Student: What is the target, and where does the binder sit?

Tutor: It is a peptidylprolyl isomerase from Sphingobacterium. The minibinder lies across strands and adjoining loops bearing both charged and hydrophobic side chains. All structures and binding effects here are computed, not measured.

Student: The target sequence is: MINICLLAVTLLSISCQSNISNLKTKDYQAISNRDTAYLRLTKHDNFFYGHYLVNYGGSSKDSGEIRGNILGDTLKGDYFYYPRSGGVKKRSPFALLQKGSTLKLGTGSVMSFMDIPYYSPSIPINYDDVKFIFHEITTKN

The starting binder is: GLSKEEKIEILAELMKEPDPNGGYNMISDVLINEAEKKGDPEKVEKLEKAAREGDIDALREGLKDLDEEIVDRLVKFLKEQYPDNPILAKL

Structure prediction before any mutation:
């Protein structure tokens, strides 16, 4: 009895301590028509990173990693992904606006520098008419 | 003008800013993109980890491997995109 309880407490303590750096990791889902997007987002100081997947109609998907910077309630960076069309890994700009408990996936004017796409800083990113509004979910492991 | 090394130190100072209108992201993205072009997957992984974690010292070291012409193109781009940034005014 005591040994079993001690082991359980030890496991919980180890789990809590090992997850301290991941306290800001959350999972999100957004649905638009037949498309479902999944976002795993980890925040660390003024940085974010994670995984982003879009399932198009249940038959094909974009999937990859995101990273970037946090300023206030905005997250701006890049999405590095394997496109549903196949072929080589691609990248695109990635921008989220945090609105309460939700995240809106923004759309901006895409420019290119040295083959690196980015959102023009002279045209505001649109967060009003977005395809995906992410809501937090509990992910099944 | 400034030496390559002086330019890199100023770019490293800029990367400490928490999103100077995307300038930080472009510095690491150029660095990683150039490592990919050279076909060095271990360096790409190291730099991607550094970018993800905000490891400025690792990114600064990576910038030393860029050709000065690429550093100059990056400096020109950043100054054009962010003309009022006081760190970039040093360049």
């Amino acid at each position: 009895m005591i040994n079993i309880c001690l082991l359980a407490v030890t496991l919980l303590s180890i789990s809590c301590q090992s997850n301290i750096s991941n306290l800001k990791t959350k999972d999100y889902q957004a649905i638009s028509n037949r498309d479902t997007a999944y976002l795993r987002l980890t925040k660390h100081d003024n940085f974010f990173y994670g995984h982003y997947l879009v399932n198009y109609g249940g038959s094909s998907k974009d999937s990859g990693e995101i990273r970037g910077n946090i300023l206030g309630d905005t997250l701006k960076g890049d999405y590095f992904y394997y496109p549903r069309s196949g072929g080589v890994k691609k990248r695109s700009p990635f921008a989220l606006l945090q609105k309460g408990s939700t995240l809106k996936l923004g759309t901006g004017s895409v420019m290119s520098f040295m083959d690196i796409p980015y959102y023009s800083p002279s045209i505001p990113i649109n967060y009003d008419d977005v395809k995906f509004i992410f809501h937090e979910i509990t992910t099944k492991n | 003008g400034l030496s390559k090394e002086e330019k890199i130190e100023i770019l490293a100072e800029l990367m400490k800013e928490p999103d100077p209108n995307g300038g930080y992201n472009m510095i690491s993205d150029v660095l990683i993109n150039e490592a990919e072009k050279k076909g060095d997957p271990e360096k790409v992984e190291k730099l991607e980890k550094a970018a993800r974690e905000g490891d400025i010292d690792a990114l600064r070291e990576g910038l030393k491997d860029l050709d000065e012409e690429i550093v100059d193109r990056l400096v020109k781009f950043l100054k054009e995109q962010y003309p009022d940034n006081p760190i970039l005014a040093k360049l």

Binder Val30 touches target Phe113, Met114 and Ile116. Can I order valine 30 to lysine without losing binding?

Tutor: Yes, predicted binding holds steady, though the mutant isn't adopted. Lysine still reaches Met114 and Ile116, perhaps using its flexible hydrocarbon stem.

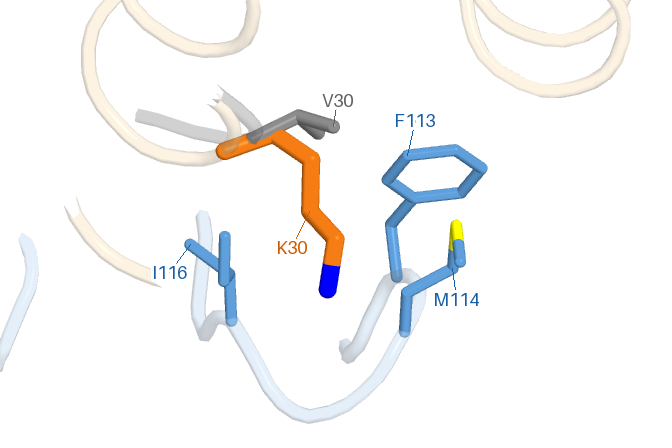
Valine 30 to lysine beside Phe113, Met114 and Ile116, with the old side chain gray, the new orange and target residues blue. Dashes in these pictures mark polar contacts in a single prediction; some don't hold up in repeat predictions, and the text doesn't count them.

Student: Binder Tyr24 lacks a steady partner, while Phe77 meets target Phe113 and Tyr118. Is tyrosine 24 to tryptophan with phenylalanine 77 to tryptophan an upgrade?

Tutor: No, it's a predicted sideways move, so the parent sequence stays. Trp24 grazes target Asn69, and Trp77 keeps both aromatic partners, adding a hydrogen bond to Tyr118.

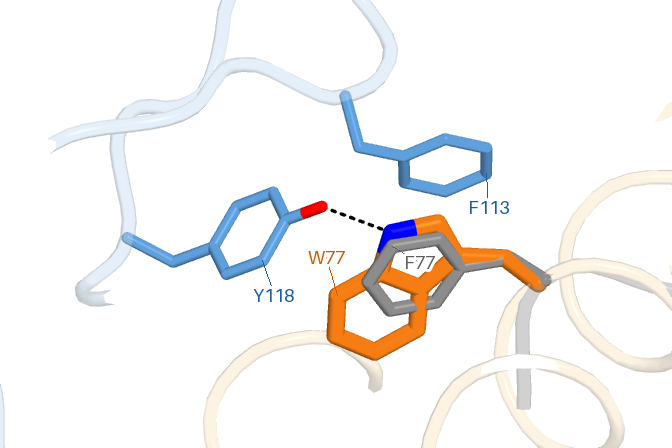
Phenylalanine 77 to tryptophan, with target Phe113 and Tyr118.

Student: Binder Leu74 brushes target Phe113, and Gln81 rests against target Pro121. Tell me whether leucine 74 to phenylalanine with glutamine 81 to serine affects binding.

Tutor: It seems to: predicted binding weakens sharply. The mutant can't be placed reliably on the target, so contacts offer no explanation.

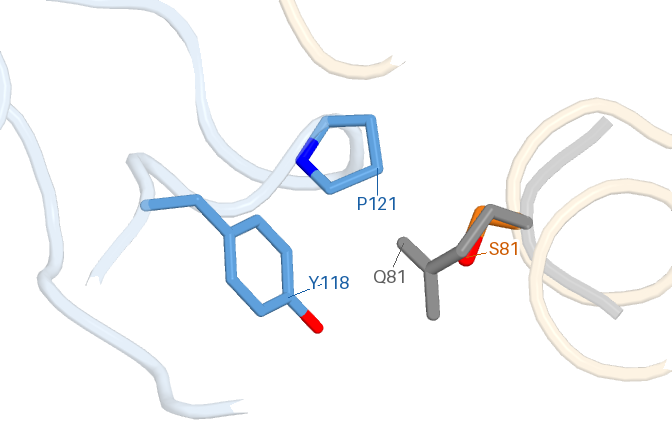
Glutamine 81 to serine, with target Tyr118 and Pro121.

Student: Binder Asn25 hydrogen-bonds to the backbone of target Lys76. Does asparagine 25 to phenylalanine, again with leucine 74 to phenylalanine, leave binding intact?

Tutor: Yes, essentially untouched in the prediction, and the parent sequence stands. Phe25 meets target Phe47, Arg67, Gly68 and Asn69, and Phe74 meets target Phe113. That casts suspicion on the previous mutant's serine, without isolating it.

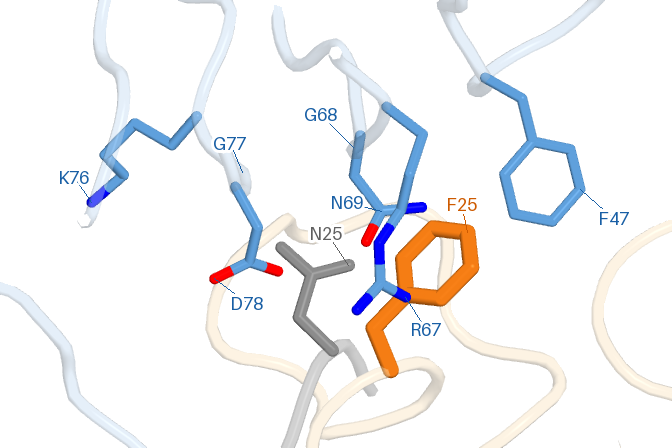
Asparagine 25 to phenylalanine, with target Phe47, Arg67, Asn69 and Lys76.

Student: Binder Ala51 sits against target Arg67. Does alanine 51 to glycine with leucine 74 to glutamine improve complementarity?

Tutor: No, modelled binding worsens greatly. The new residues only skim target Arg67 and Phe113, respectively. Glycine may loosen its helix, or glutamine may suit hydrophobic surroundings poorly.

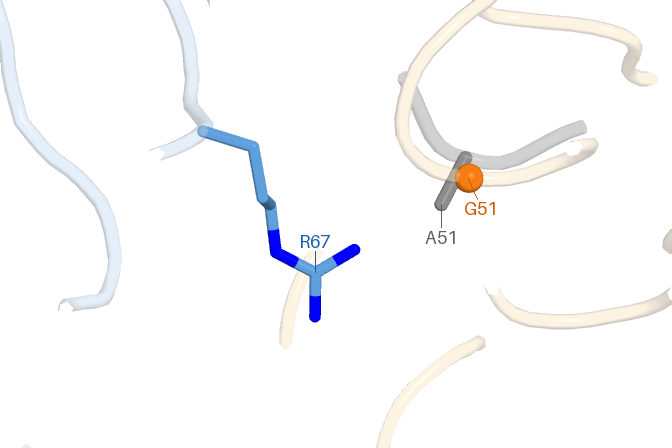
Alanine 51 to glycine, with target Arg67.

Student: Can I safely order phenylalanine 77 to methionine, replacing the ring against target Phe113 and Tyr118?

Tutor: No, binding is expected to drop. Methionine keeps Phe113 but loses Tyr118, suggesting that spanning both takes an aromatic ring.

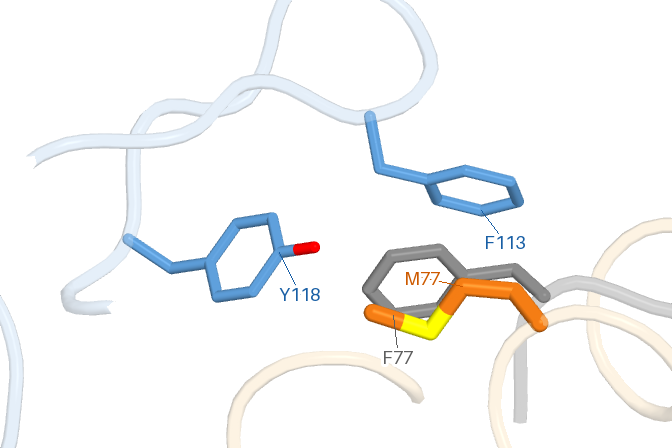
Phenylalanine 77 to methionine, with target Phe113 and Tyr118.

Student: Binder Met26 nestles among target Phe113, Ile116 and Tyr118. Is methionine 26 to tyrosine an upgrade?

Tutor: No, it's a large predicted downgrade. Tyrosine retains only Tyr118, probably because a rigid ring can't settle where methionine bends to fit.

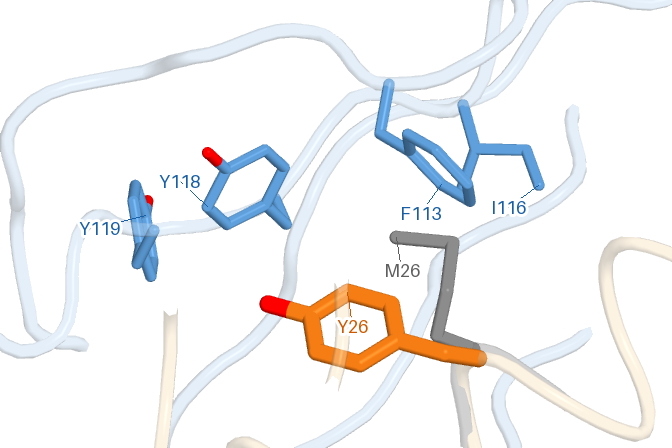
Methionine 26 to tyrosine, with target Phe113, Ile116 and Tyr118.

Student: Binder Asn33 touches target Ile116. Tell me whether asparagine 33 to aspartate affects binding.

Tutor: It seems to: computed binding improves, and this becomes the parent sequence. Aspartate keeps the same contact, so packing doesn't explain the gain. Its negative charge may suit nearby target Arg91.

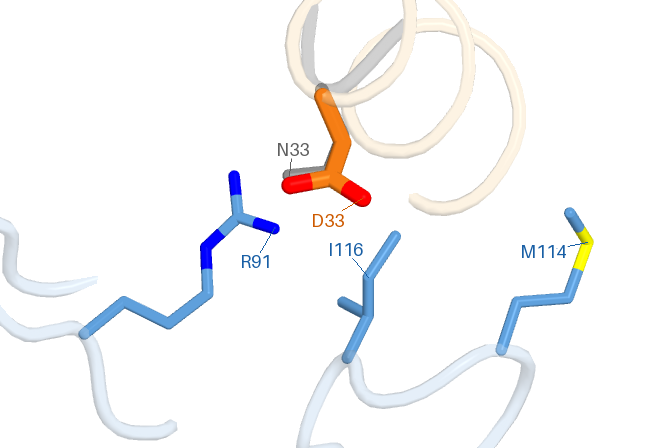
Asparagine 33 to aspartate, with target Arg91, Met114 and Ile116.

Student: Binder Gly54, in a loop, just reaches target Phe47. Does glycine 54 to methionine leave binding intact?

Tutor: No, it impairs predicted binding. Methionine lies against Phe47, but the binder loses contacts elsewhere with target Asn69 and Met114. The added bulk may shift its seating.

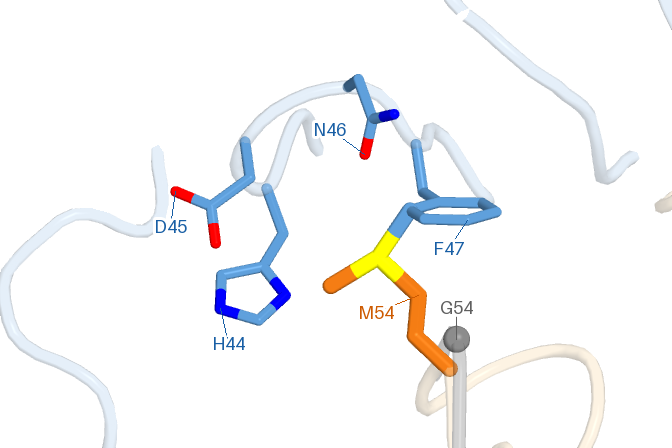
Glycine 54 to methionine, with target His44 and Phe47.

Student: Does valine 30 to tyrosine improve complementarity where valine meets target Phe113, Met114 and Ile116?

Tutor: No, modelled binding worsens greatly. Tyrosine holds only Met114. Since lysine is tolerated, the trouble is probably rigid bulk rather than length or polarity.

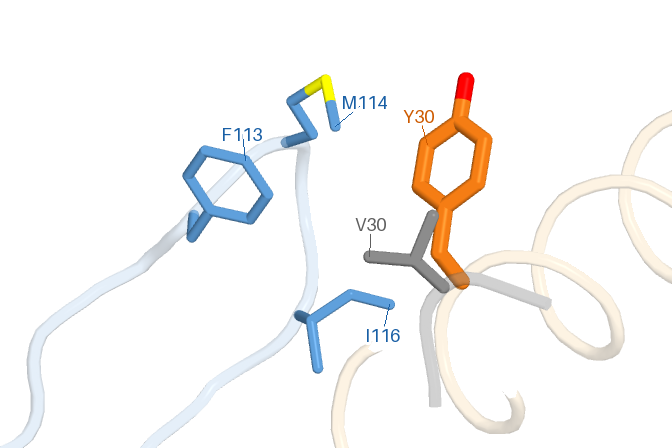
Valine 30 to tyrosine, with target Phe113, Met114 and Ile116.

Student: Binder Ile32 and Glu34 graze target Arg67 and Met114, respectively. Can I order isoleucine 32 to glutamine with glutamate 34 to tyrosine without worry?

Tutor: No, predicted binding drops. Gln32 stays marginal, Tyr34 finds no steady partner, and some packing shifts elsewhere. Neither substitution can be blamed alone.

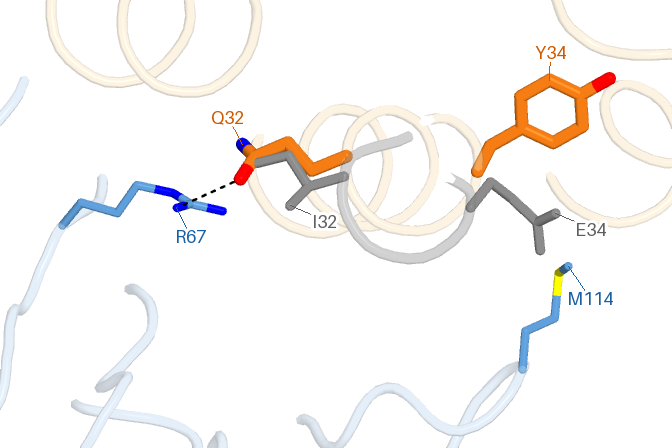
Isoleucine 32 to glutamine and glutamate 34 to tyrosine, with target Arg67 and Met114.

Student: Binder Asp29 now forms salt bridges with target Arg67 and Arg91, touches Ile116 and sits near the like-charged Asp78. Is aspartate 29 to glutamate an upgrade?

Tutor: Yes, it's a predicted upgrade, and it joins the parent sequence. Glutamate keeps both bridges and touches Asp78 instead of Ile116. Its longer reach may improve the bridges' geometry, despite the neighboring acid.

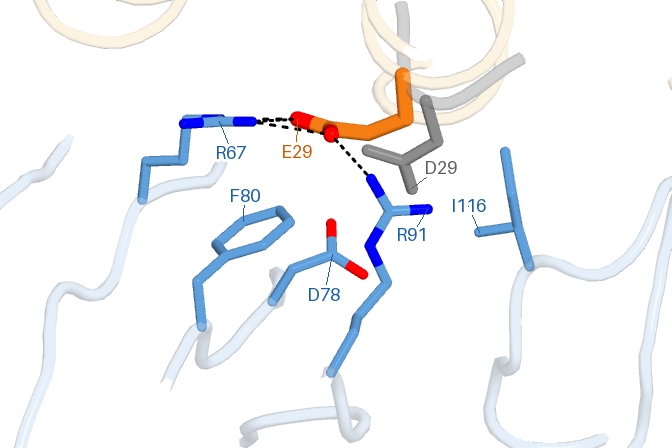
Aspartate 29 to glutamate, with target Arg67, Asp78 and Arg91.

Student: Binder Asn21, in a loop, touches target Pro121, while binder Tyr24 still lacks a partner. Tell me whether asparagine 21 to phenylalanine with tyrosine 24 to phenylalanine affects binding.

Tutor: It seems to: predicted binding improves, and both carry forward. Phe21 covers target Asn69, Leu71 and Lys76, and Phe24 also meets Asn69. Burying this strand surface probably helps, though the credit can't be divided.

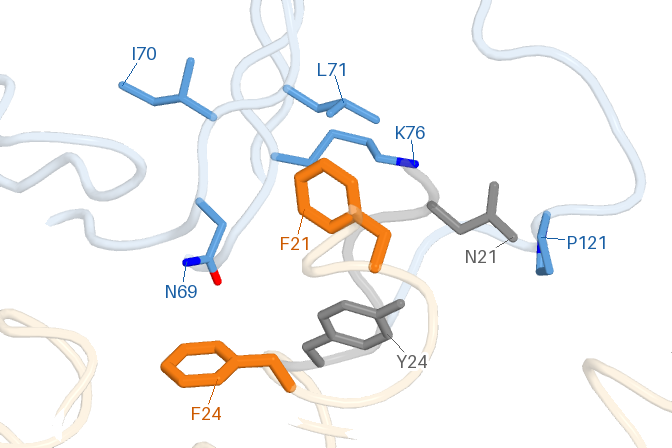
Asparagine 21 and tyrosine 24 to phenylalanine, with target Asn69, Leu71, Lys76 and Pro121.

Student: Binder Arg52 leans on target Phe47 and Tyr49. Does arginine 52 to valine leave binding intact?

Tutor: Yes, computed binding is essentially untouched, and the parent sequence stays. Valine meets target His44 and Phe47, so the positive charge seems dispensable.

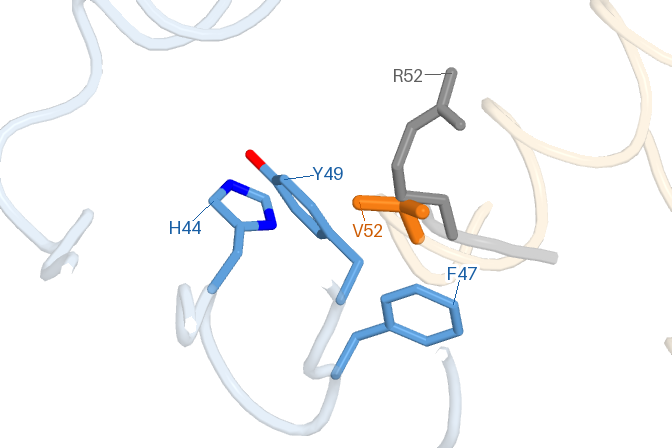
Arginine 52 to valine, with target His44, Phe47 and Tyr49.

Student: Does arginine 52 to leucine, by those same rings, improve complementarity together with phenylalanine 77 to tyrosine, by target Phe113 and Tyr118?

Tutor: No, predicted binding is about unchanged, and neither is kept. Leucine retains target Tyr49, and tyrosine keeps both partners, consistent with a preference for rings at 77.

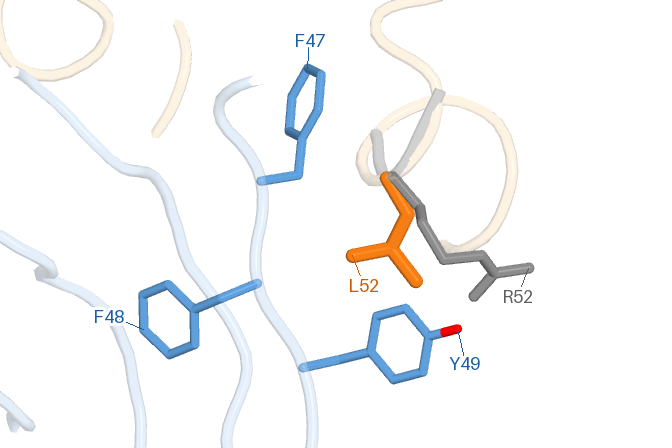
Arginine 52 to leucine, with target Phe47 and Tyr49.

Student: Binder Asp19 touches target Leu71, and Glu29 bridges target Arg67 and Arg91. Can I order aspartate 19 to methionine with glutamate 29 to lysine without losing binding?

Tutor: No, binding is expected to drop steeply. Met19 meets target Asn69, while Lys29 pairs with target Asp78 and loses both arginine bridges. Repulsion from the arginines is plausible, though methionine may contribute.

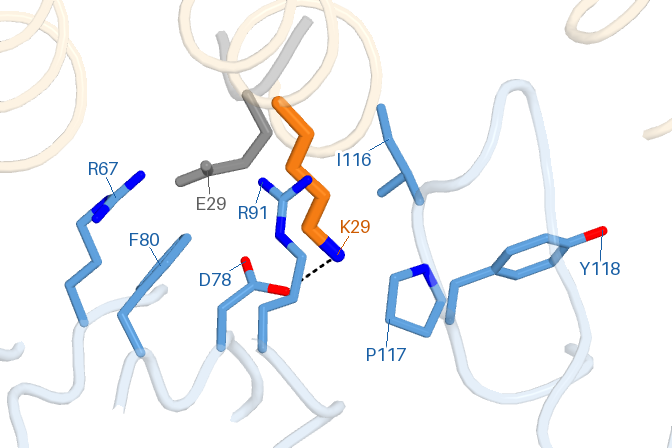
Glutamate 29 to lysine, with target Arg67, Asp78 and Arg91.

Student: Binder Phe21 covers target Asn69, Leu71 and Lys76. Is phenylalanine 21 to tryptophan an upgrade?

Tutor: No, it's a predicted downgrade. Tryptophan keeps only Lys76, so the larger ring apparently fits this surface less well.

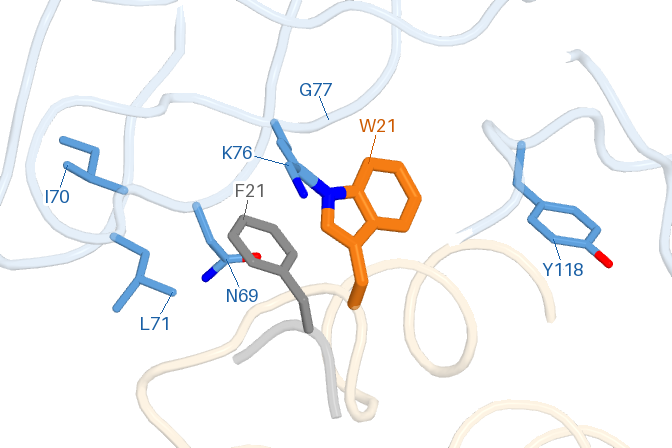
Phenylalanine 21 to tryptophan, with target Asn69, Leu71 and Lys76.

Student: Binder Asp33 now forms a salt bridge with target Arg91 besides touching Ile116. Tell me whether aspartate 33 to methionine affects binding.

Tutor: It seems to: modelled binding weakens. Methionine touches target Asp115 and Ile116 but gives up the bridge, suggesting that charge matters more here than extra packing.

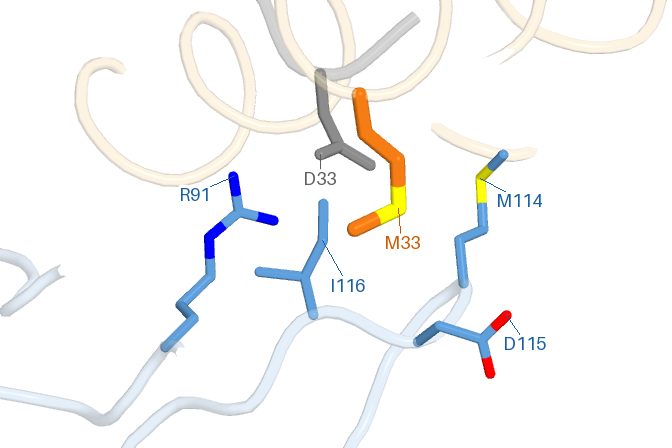
Aspartate 33 to methionine, with target Arg91, Asp115 and Ile116.

Student: Does glutamate 29 to alanine, at the position bridging target Arg67 and Arg91, leave binding intact?

Tutor: No, it impairs predicted binding. Alanine touches target Ile116 and forms neither bridge. This single substitution suggests that attraction to the arginines outweighs any repulsion from target Asp78.

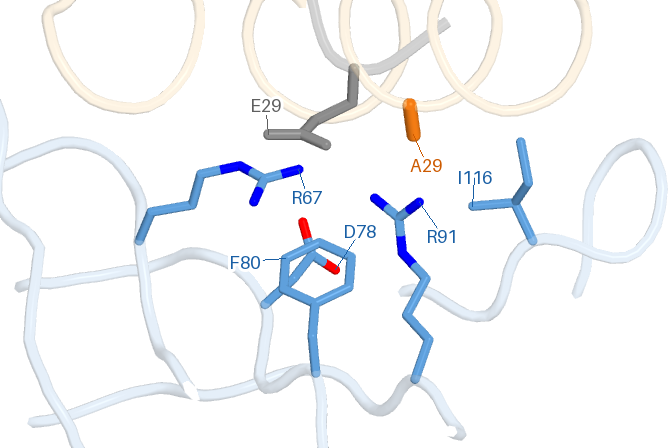
Glutamate 29 to alanine, with target Arg67, Asp78, Arg91 and Ile116.

Student: Which design comes out best overall?

Tutor: The one combining asparagine 33 to aspartate, aspartate 29 to glutamate, asparagine 21 to phenylalanine and tyrosine 24 to phenylalanine. It is predicted to bind far better than the start, with a confidently modelled interface.

Its sequence is: GLSKEEKIEILAELMKEPDPFGGFNMISEVLIDEAEKKGDPEKVEKLEKAAREGDIDALREGLKDLDEEIVDRLVKFLKEQYPDNPILAKL

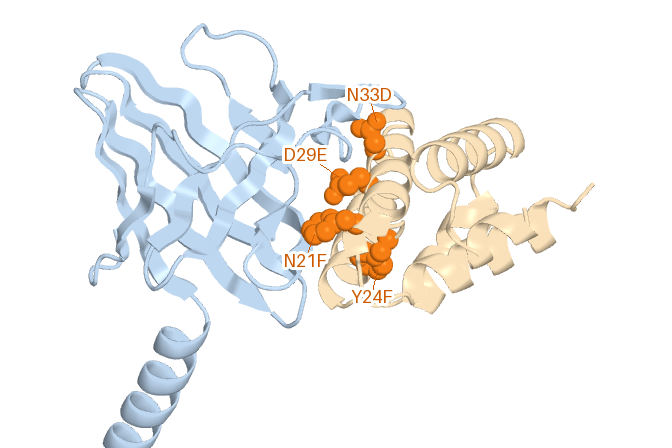
The final complex, with the target pale blue, the binder pale orange and side chains that differ from the start as orange spheres.

Student: So what does this target want from a binder?

Tutor: The predictions favor acids facing target Arg67 and Arg91, namely glutamate at binder position 29 and aspartate at 33. They also favor phenylalanines at 21 and 24, introduced as a pair, over the strand surface around target Asn69.

Against the target's hydrophobic patch of Phe113, Met114, Ile116 and Tyr118, they favor methionine at 26, a small or flexible side chain at 30 and an aromatic ring at 77. Position 52 is permissive. Binder Ala51 and Gln81 seem worth keeping, though that evidence comes from double mutants.

They argue against tyrosine at 26 or 30, tryptophan at 21, methionine at 54 or 77, and giving up the negative charge at 29 or 33.